# Nanobody variants against a Pseudomonas SnoaL-like domain-containing protein

Target, a SnoaL-like domain-containing protein from Pseudomonas (possibly one domain of it): MNERDQVLKAAADLVSAFARNDREAYFGAFSADASFVFYTLEQPLLSRDAYQALWDSWRAEDGFEVLSCTSSNAFVSLQGDVAIFIHDVATELRMQGEQHFSQERETIVFKKQASSLEQQGHWLACHEHLSAMPEGLPSP

Starting nanobody: QLQLVESGGGLVQAGGSMRLSCAASRNTSRYVMGWHRQAPGKQRELVAKIFGDFTFYADSVKGRFTISRDNTKNTVYLQMNSLKVEDTAVYYCAAEFPMRHITYWGQGTQVTVSS

Structure prediction before any mutation:
Amino acid sequence: MNERDQVLKAAADLVSAFARNDREAYFGAFSADASFVFYTLEQPLLSRDAYQALWDSWRAEDGFEVLSCTSSNAFVSLQGDVAIFIHDVATELRMQGEQHFSQERETIVFKKQASSLEQQGHWLACHEHLSAMPEGLPSP
Amino acid sequence: QLQLVESGGGLVQAGGSMRLSCAASRNTSRYVMGWHRQAPGKQRELVAKIFGDFTFYADSVKGRFTISRDNTKNTVYLQMNSLKVEDTAVYYCAAEFPMRHITYWGQGTQVTVSS
């Protein structure tokens, strides 16, 4: 499997874990020092643990649950041991007992990990940037 | 279900002060809480927001308005000082889910600044 295909598989696995609401698999796709830019936060989250803490609080206090997630228009740019993955996402989630739909544009940066006993490289996400679609944010 | 109710609006003379309150039906510490405003014939605009220890203010209100939060009362405040006629608007409380575009809005409170 070439490196582009390895990154596409890592991205697909990450999206699948999120779509299944699989906390362990989802956060396992990120490095511990991963950073996250969510377009509603003024400051980025600068660790996987910071994001996990919010996720756990939403799950416990808001009934947060991912119902589905569909990736489209994927693009990969390889830069040595770093890969830039860009896609559109359509997400259904439950919050406060209600179902919500959203569409975003997302960049995920993957970093190739040091070689292991396996033959193929392992890619972890080290950065996620979530942004609004080009038509702007919907009004209330 | 999260519900937001604004209060404290009304009529005030230019140069005056007013404090808006947003009472939430549930704890809001995991949301980006904010105030937006909409003047007649204009688009709704962000005024201020708060998440954890971080605050943000629109340039037009910086130094005059202060957002704060009392988590024990599930209440977010907007202290408005040195009010100008241009501050006249309906003010809305918002709770934004940080990770996706989900926003819970209050019904708004009118602030009118007379010269």

The site on the target combined a helical face bearing L54, W58, E61 and D62, a loop running from Y39 to Q43, and strands carrying T91, M95, H100 and E104. The starting binder's CDR3 reached among these elements to hydrophobic target residues such as W58, F64 and M95. Its CDR1 lay against the acidic end of the helical face, and its CDR2 met the target's L41, E42, Q43 and L54.

All structures and outcomes here were computed by a model, not measured, and real binding may differ. Numbering is sequential along each chain, with no antibody scheme. Each step made one edit to the baseline, meaning the best design up to that point.

## Step 1: F51W

F51W, in CDR2, ranked lower than the starting design and was dropped. The phenylalanine had rested against the target's L41 and L54, and with tryptophan the model could not place the binder reliably. The larger ring may have been too bulky for the space by these leucines.

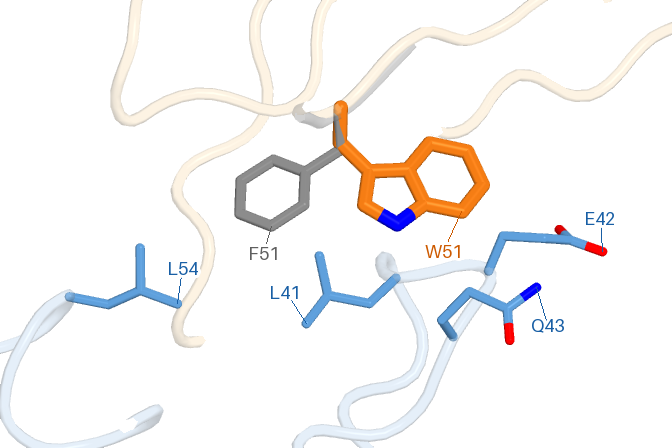
F51W overlaid on the baseline pose, with the old side chain gray, the new one orange and target L41, E42, Q43 and L54 blue. In every panel, a dashed line is a polar contact in that particular model; only those that persist from model to model count as bonds in the text.

## Step 2: F51M

Methionine at the same position, F51M, scored below the baseline. No dependable complex emerged to show whether it reached the target's L41 and L54. Methionine is hydrophobic but flexible, so it may have lacked the flat, rigid surface that phenylalanine offered.

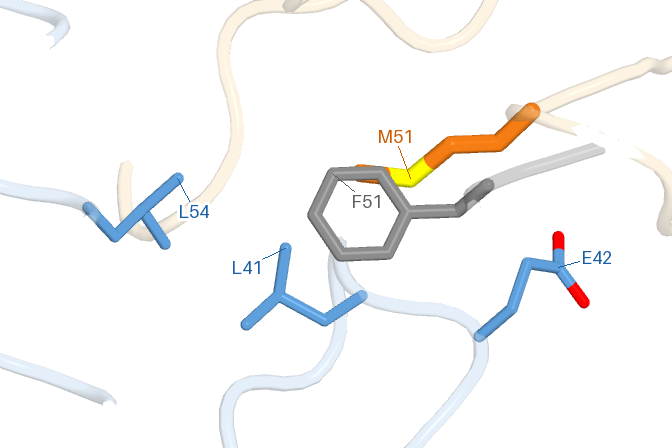
F51M beside target L41, E42 and L54.

## Step 3: F54L

By the model, F54L made the nanobody less likely to bind. This CDR2 phenylalanine had leaned on the target's Q43, whereas the leucine variant's placement was uncertain. A branched aliphatic group may have suited that polar loop poorly, though the contacts did not settle the cause.

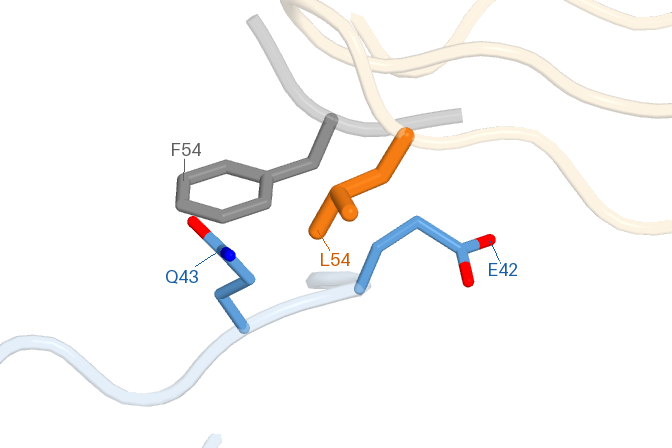
F54L near target E42 and Q43.

## Step 4: R100W

The CDR3 edit R100W was expected to hurt. Arginine had formed a salt bridge with the target's E104, hydrogen-bonded to T91 and lain against L130. The variant had no trustworthy pose, plausibly because a bulky, neutral ring could not replace a long side chain ending in a positive charge.

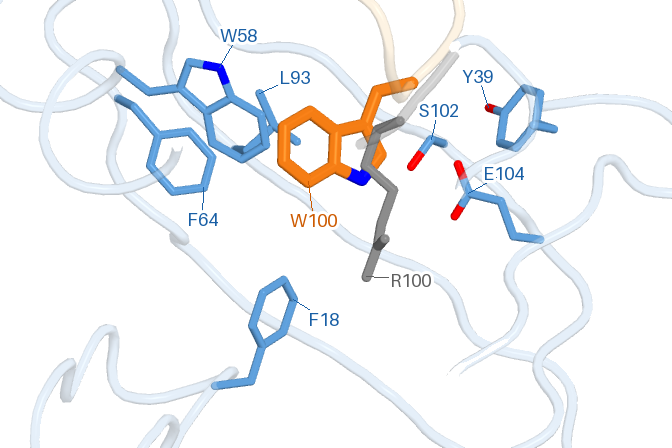
R100W among target F18, Y39, W58, F64, L93, S102 and E104.

## Step 5: F97Y

With F97Y, also in CDR3, the design ranked lower. F97 had nestled against the target's W58, F64 and M95 while its backbone hydrogen-bonded to T40. The tyrosine variant could not be positioned with confidence. Its hydroxyl may have been costly to bury among those nonpolar side chains.

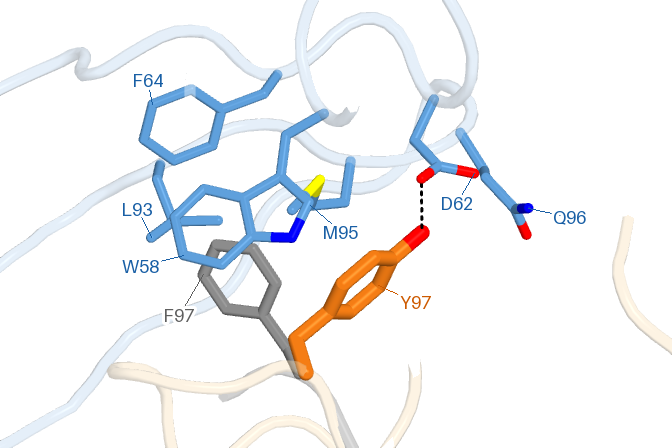
F97Y with target W58, D62, F64, L93, M95 and Q96.

## Step 6: I102Q

I102Q scored below the baseline. The CDR3 isoleucine had sat against the target's H100, and glutamine left the binding mode unresolved. A histidine ring offers a flat face for nonpolar packing, which a polar amide probably served less well.

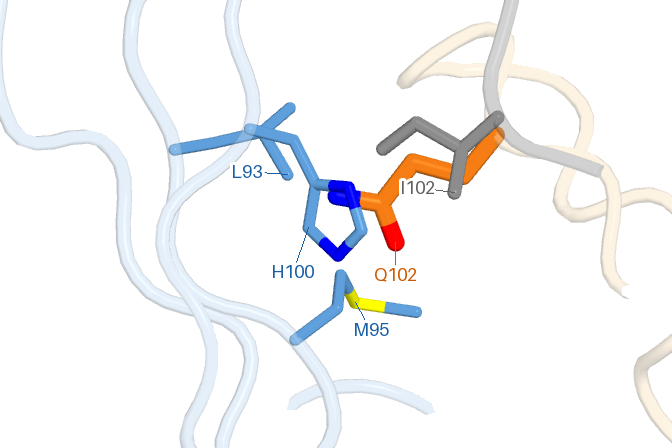
I102Q overlaid on the baseline pose, with target L93, M95 and H100.

## Step 7: F51Y

The model rated F51Y less likely to bind, so the starting design remained the baseline. Phenylalanine's packing against the target's L41 and L54 gave way to an uncertain arrangement. Leucine side chains cannot hydrogen-bond to a hydroxyl, which may have counted against tyrosine.

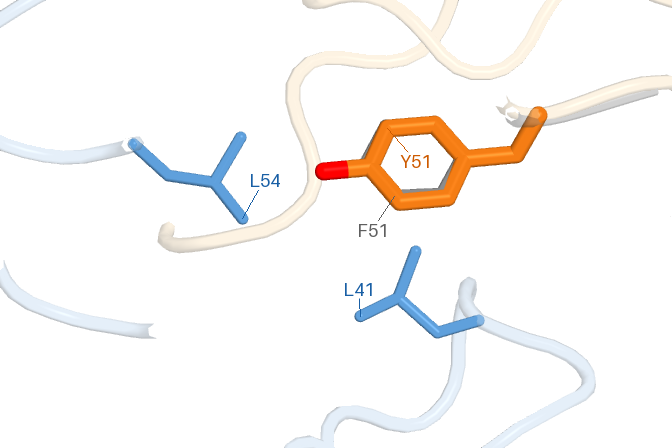
F51Y overlaid on the baseline pose, with target L41 and L54.

## Step 8: H101P

H101P, in CDR3, ranked far higher and became the baseline. Histidine had touched the target's Y39 and made a backbone hydrogen bond to it. Proline gave up that bond but stayed against Y39 and also reached the target's S102.

Elsewhere, the binder's Q1 moved its hydrogen bond from target E98 to the backbone of target Q96. The binder's F54 gained contact with target E42, and its F97 lost the backbone bond to target T40. These exchanges hardly explained so large a gain. Proline restricts the backbone, so it may have held CDR3 in a shape that fitted the site.

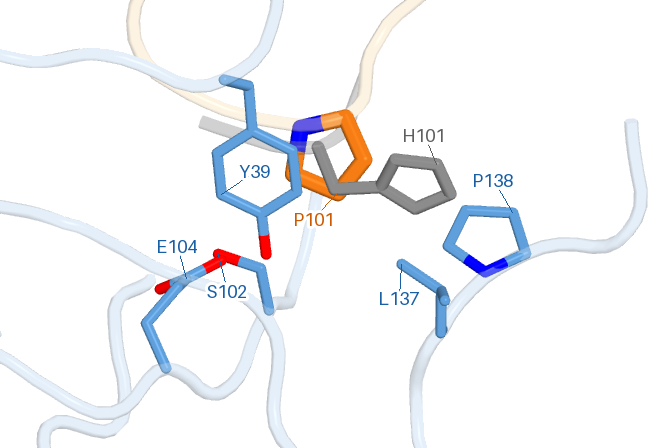
H101P with target Y39, S102, E104, L137 and P138.

## Step 9: F56N

F56N scored about level with the new baseline and was not carried forward. The CDR2 phenylalanine had only grazed the target's E42, whereas asparagine lay against it and formed a hydrogen bond. The binder's F97 regained its backbone bond to target T40, while its F54 lost contact with E42. The added hydrogen bonds brought no net benefit, perhaps because water could satisfy the same groups.

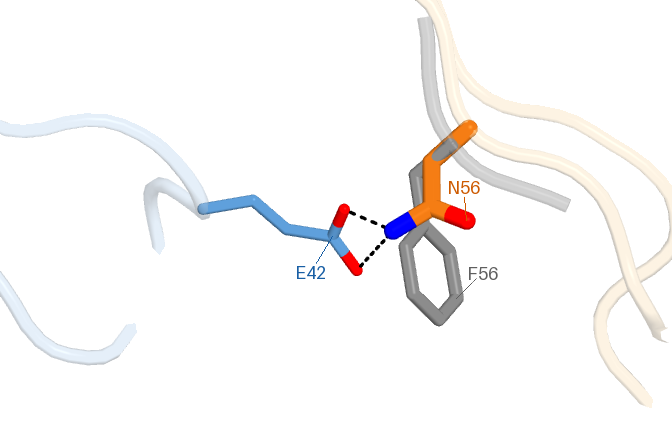
F56N next to target E42.

## Step 10: F97L

F97L was expected to hurt badly. The ring had contacted the target's W58, F64 and M95, and with leucine no convincing complex was predicted. Taken with F97Y, this suggested that the pocket favored a side chain both aromatic and wholly nonpolar.

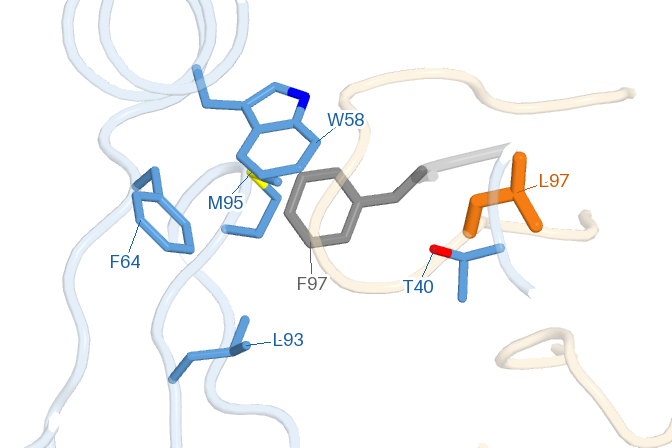
F97L among target T40, W58, F64, L93 and M95.

## Step 11: R30H

The CDR1 edit R30H scored above the baseline and was kept alongside H101P. Arginine had lain along the target's S57, W58, E61 and D62, with a salt bridge to D62. Histidine preserved the packing against S57, W58 and E61 and the backbone hydrogen bond to W58, and it hydrogen-bonded to D62.

Meanwhile the binder's R26 formed its own salt bridge with D62. The more compact histidine may have let this nearby arginine take over the charge pairing while still covering the helix.

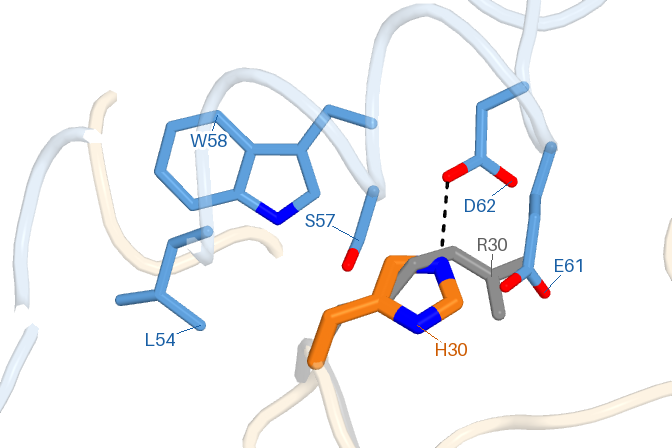
R30H beside target L54, S57, W58, E61 and D62.

## Step 12: F51V

F51V ranked far lower than the R30H/H101P baseline. Phenylalanine had still spanned the target's L41 and L54, but the valine variant found no well-defined pose. Valine was probably too short to bridge those leucines.

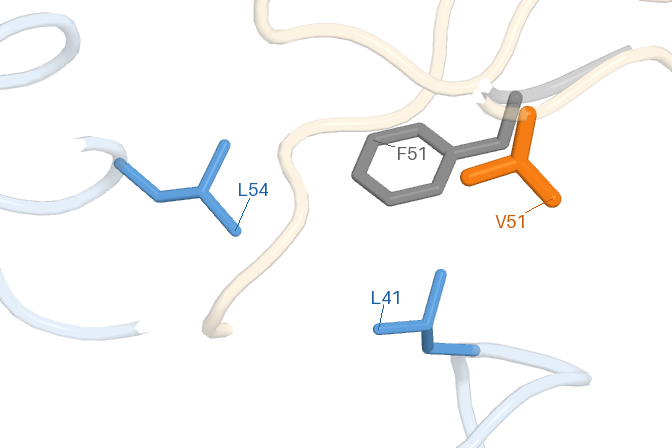
F51V overlaid on the baseline pose, with target L41 and L54.

## Step 13: I102N

After I102N, the design was much less likely to bind, by the model. Isoleucine had covered the target's H100, and the asparagine variant's contacts were too uncertain to read. Both amides tried here fared poorly, pointing to a need for nonpolar surface.

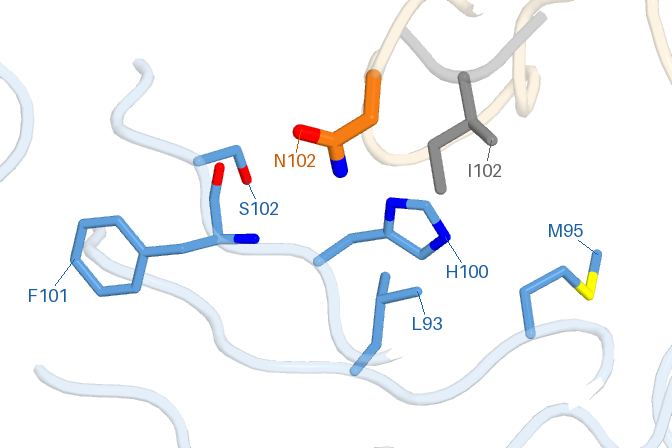
I102N with target L93, M95, H100, F101 and S102.

## Step 14: F51Y

Repeated on the R30H/H101P baseline, F51Y scored far below it. This time the contacts could be read: tyrosine kept the target's L41 but lost L54. The binder's R100 gained packing against target T91, and its P101 lost contact with target T40. The hydroxyl may have kept the ring from settling against both leucines, in line with step 7.

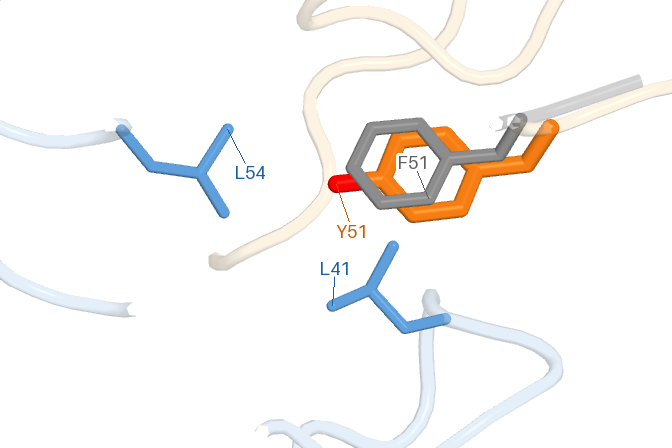
F51Y beside target L41 and L54.

## Step 15: Y104M

Y104M, at the end of CDR3, ranked much lower. Tyrosine had lain against the target's Q96, and methionine left the binder without a reliable placement. The broad ring may have supported Q96, which the binder's Y31 also engaged, though this modest contact did not fully explain the size of the drop.

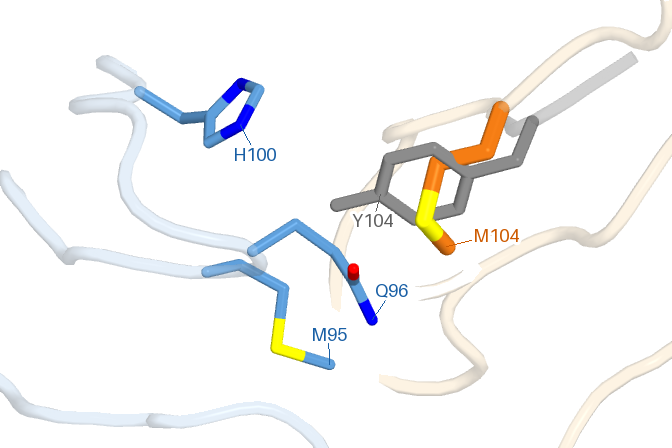
Y104M near target M95, Q96 and H100.

## Step 16: P101T

P101T was expected to hurt greatly. In this baseline, proline had rested on the target's Y39 and T40, while the threonine variant yielded no credible pose. Threonine, like the original histidine, lacks proline's backbone constraint, which supported the idea that loop shape mattered here.

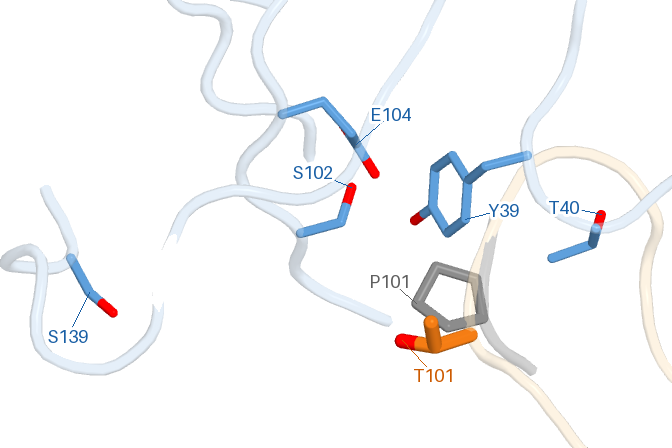
P101T with target Y39, T40, S102, E104 and S139.

## Step 17: F54N

F54N ranked about the same as the baseline and was not adopted. Phenylalanine had touched the target's E42 and Q43. Asparagine kept only Q43, and the binder's R100 gained packing against target T91. A ring was evidently dispensable here, and a small amide may have suited this polar loop better than leucine, although F54L was tried on an earlier baseline.

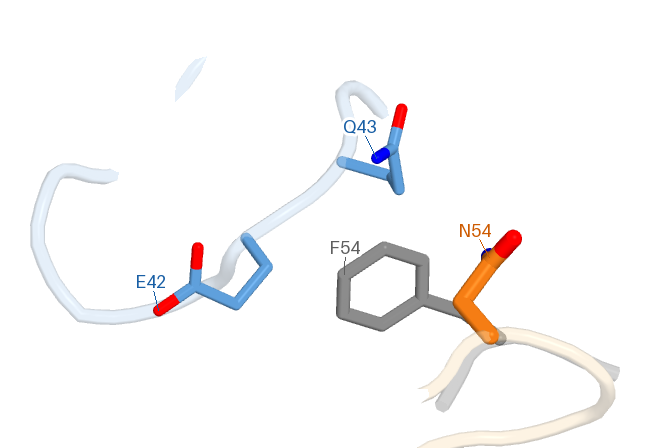
F54N near target E42 and Q43.

## The final design: R30H/H101P

The best design overall was R30H/H101P, which ranked far higher than the start and had a confidently predicted interface.

Final sequence: QLQLVESGGGLVQAGGSMRLSCAASRNTSHYVMGWHRQAPGKQRELVAKIFGDFTFYADSVKGRFTISRDNTKNTVYLQMNSLKVEDTAVYYCAAEFPMRPITYWGQGTQVTVSS

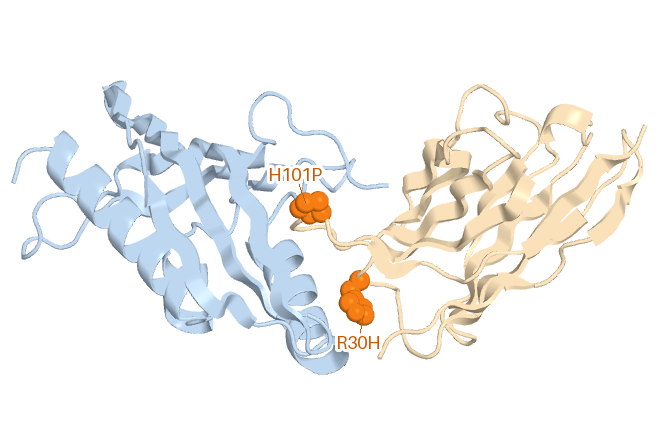
The final complex, with the target pale blue, the binder pale orange and the side chains changed by R30H/H101P as orange spheres.

## What this target wants from a binder

The predictions favored a largely hydrophobic CDR3 with proline at 101, against the target's Y39 and T40. They preferred phenylalanine at 97 for the target's W58, F64 and M95, arginine at 100 for its E104, isoleucine at 102 for its H100, and tyrosine at 104 for its Q96. The binder's P98 and M99 also met the target's W58, with M99 deep among aromatic residues, but neither was varied.

In CDR1, the model preferred histidine at 30, with R26 and Y31 joining it around the target's D62. In CDR2, it favored phenylalanine at 51, spanning the target's L41 and L54, over every alternative tried. Binder positions 54 and 56 each tolerated asparagine without gain.

The edits to avoid, by these predictions, were a change of size or shape at binder position 51 or 97, a hydroxyl on either ring, an amide at 102, leucine at 54, tryptophan at 100, methionine at 104 and the loss of proline at 101.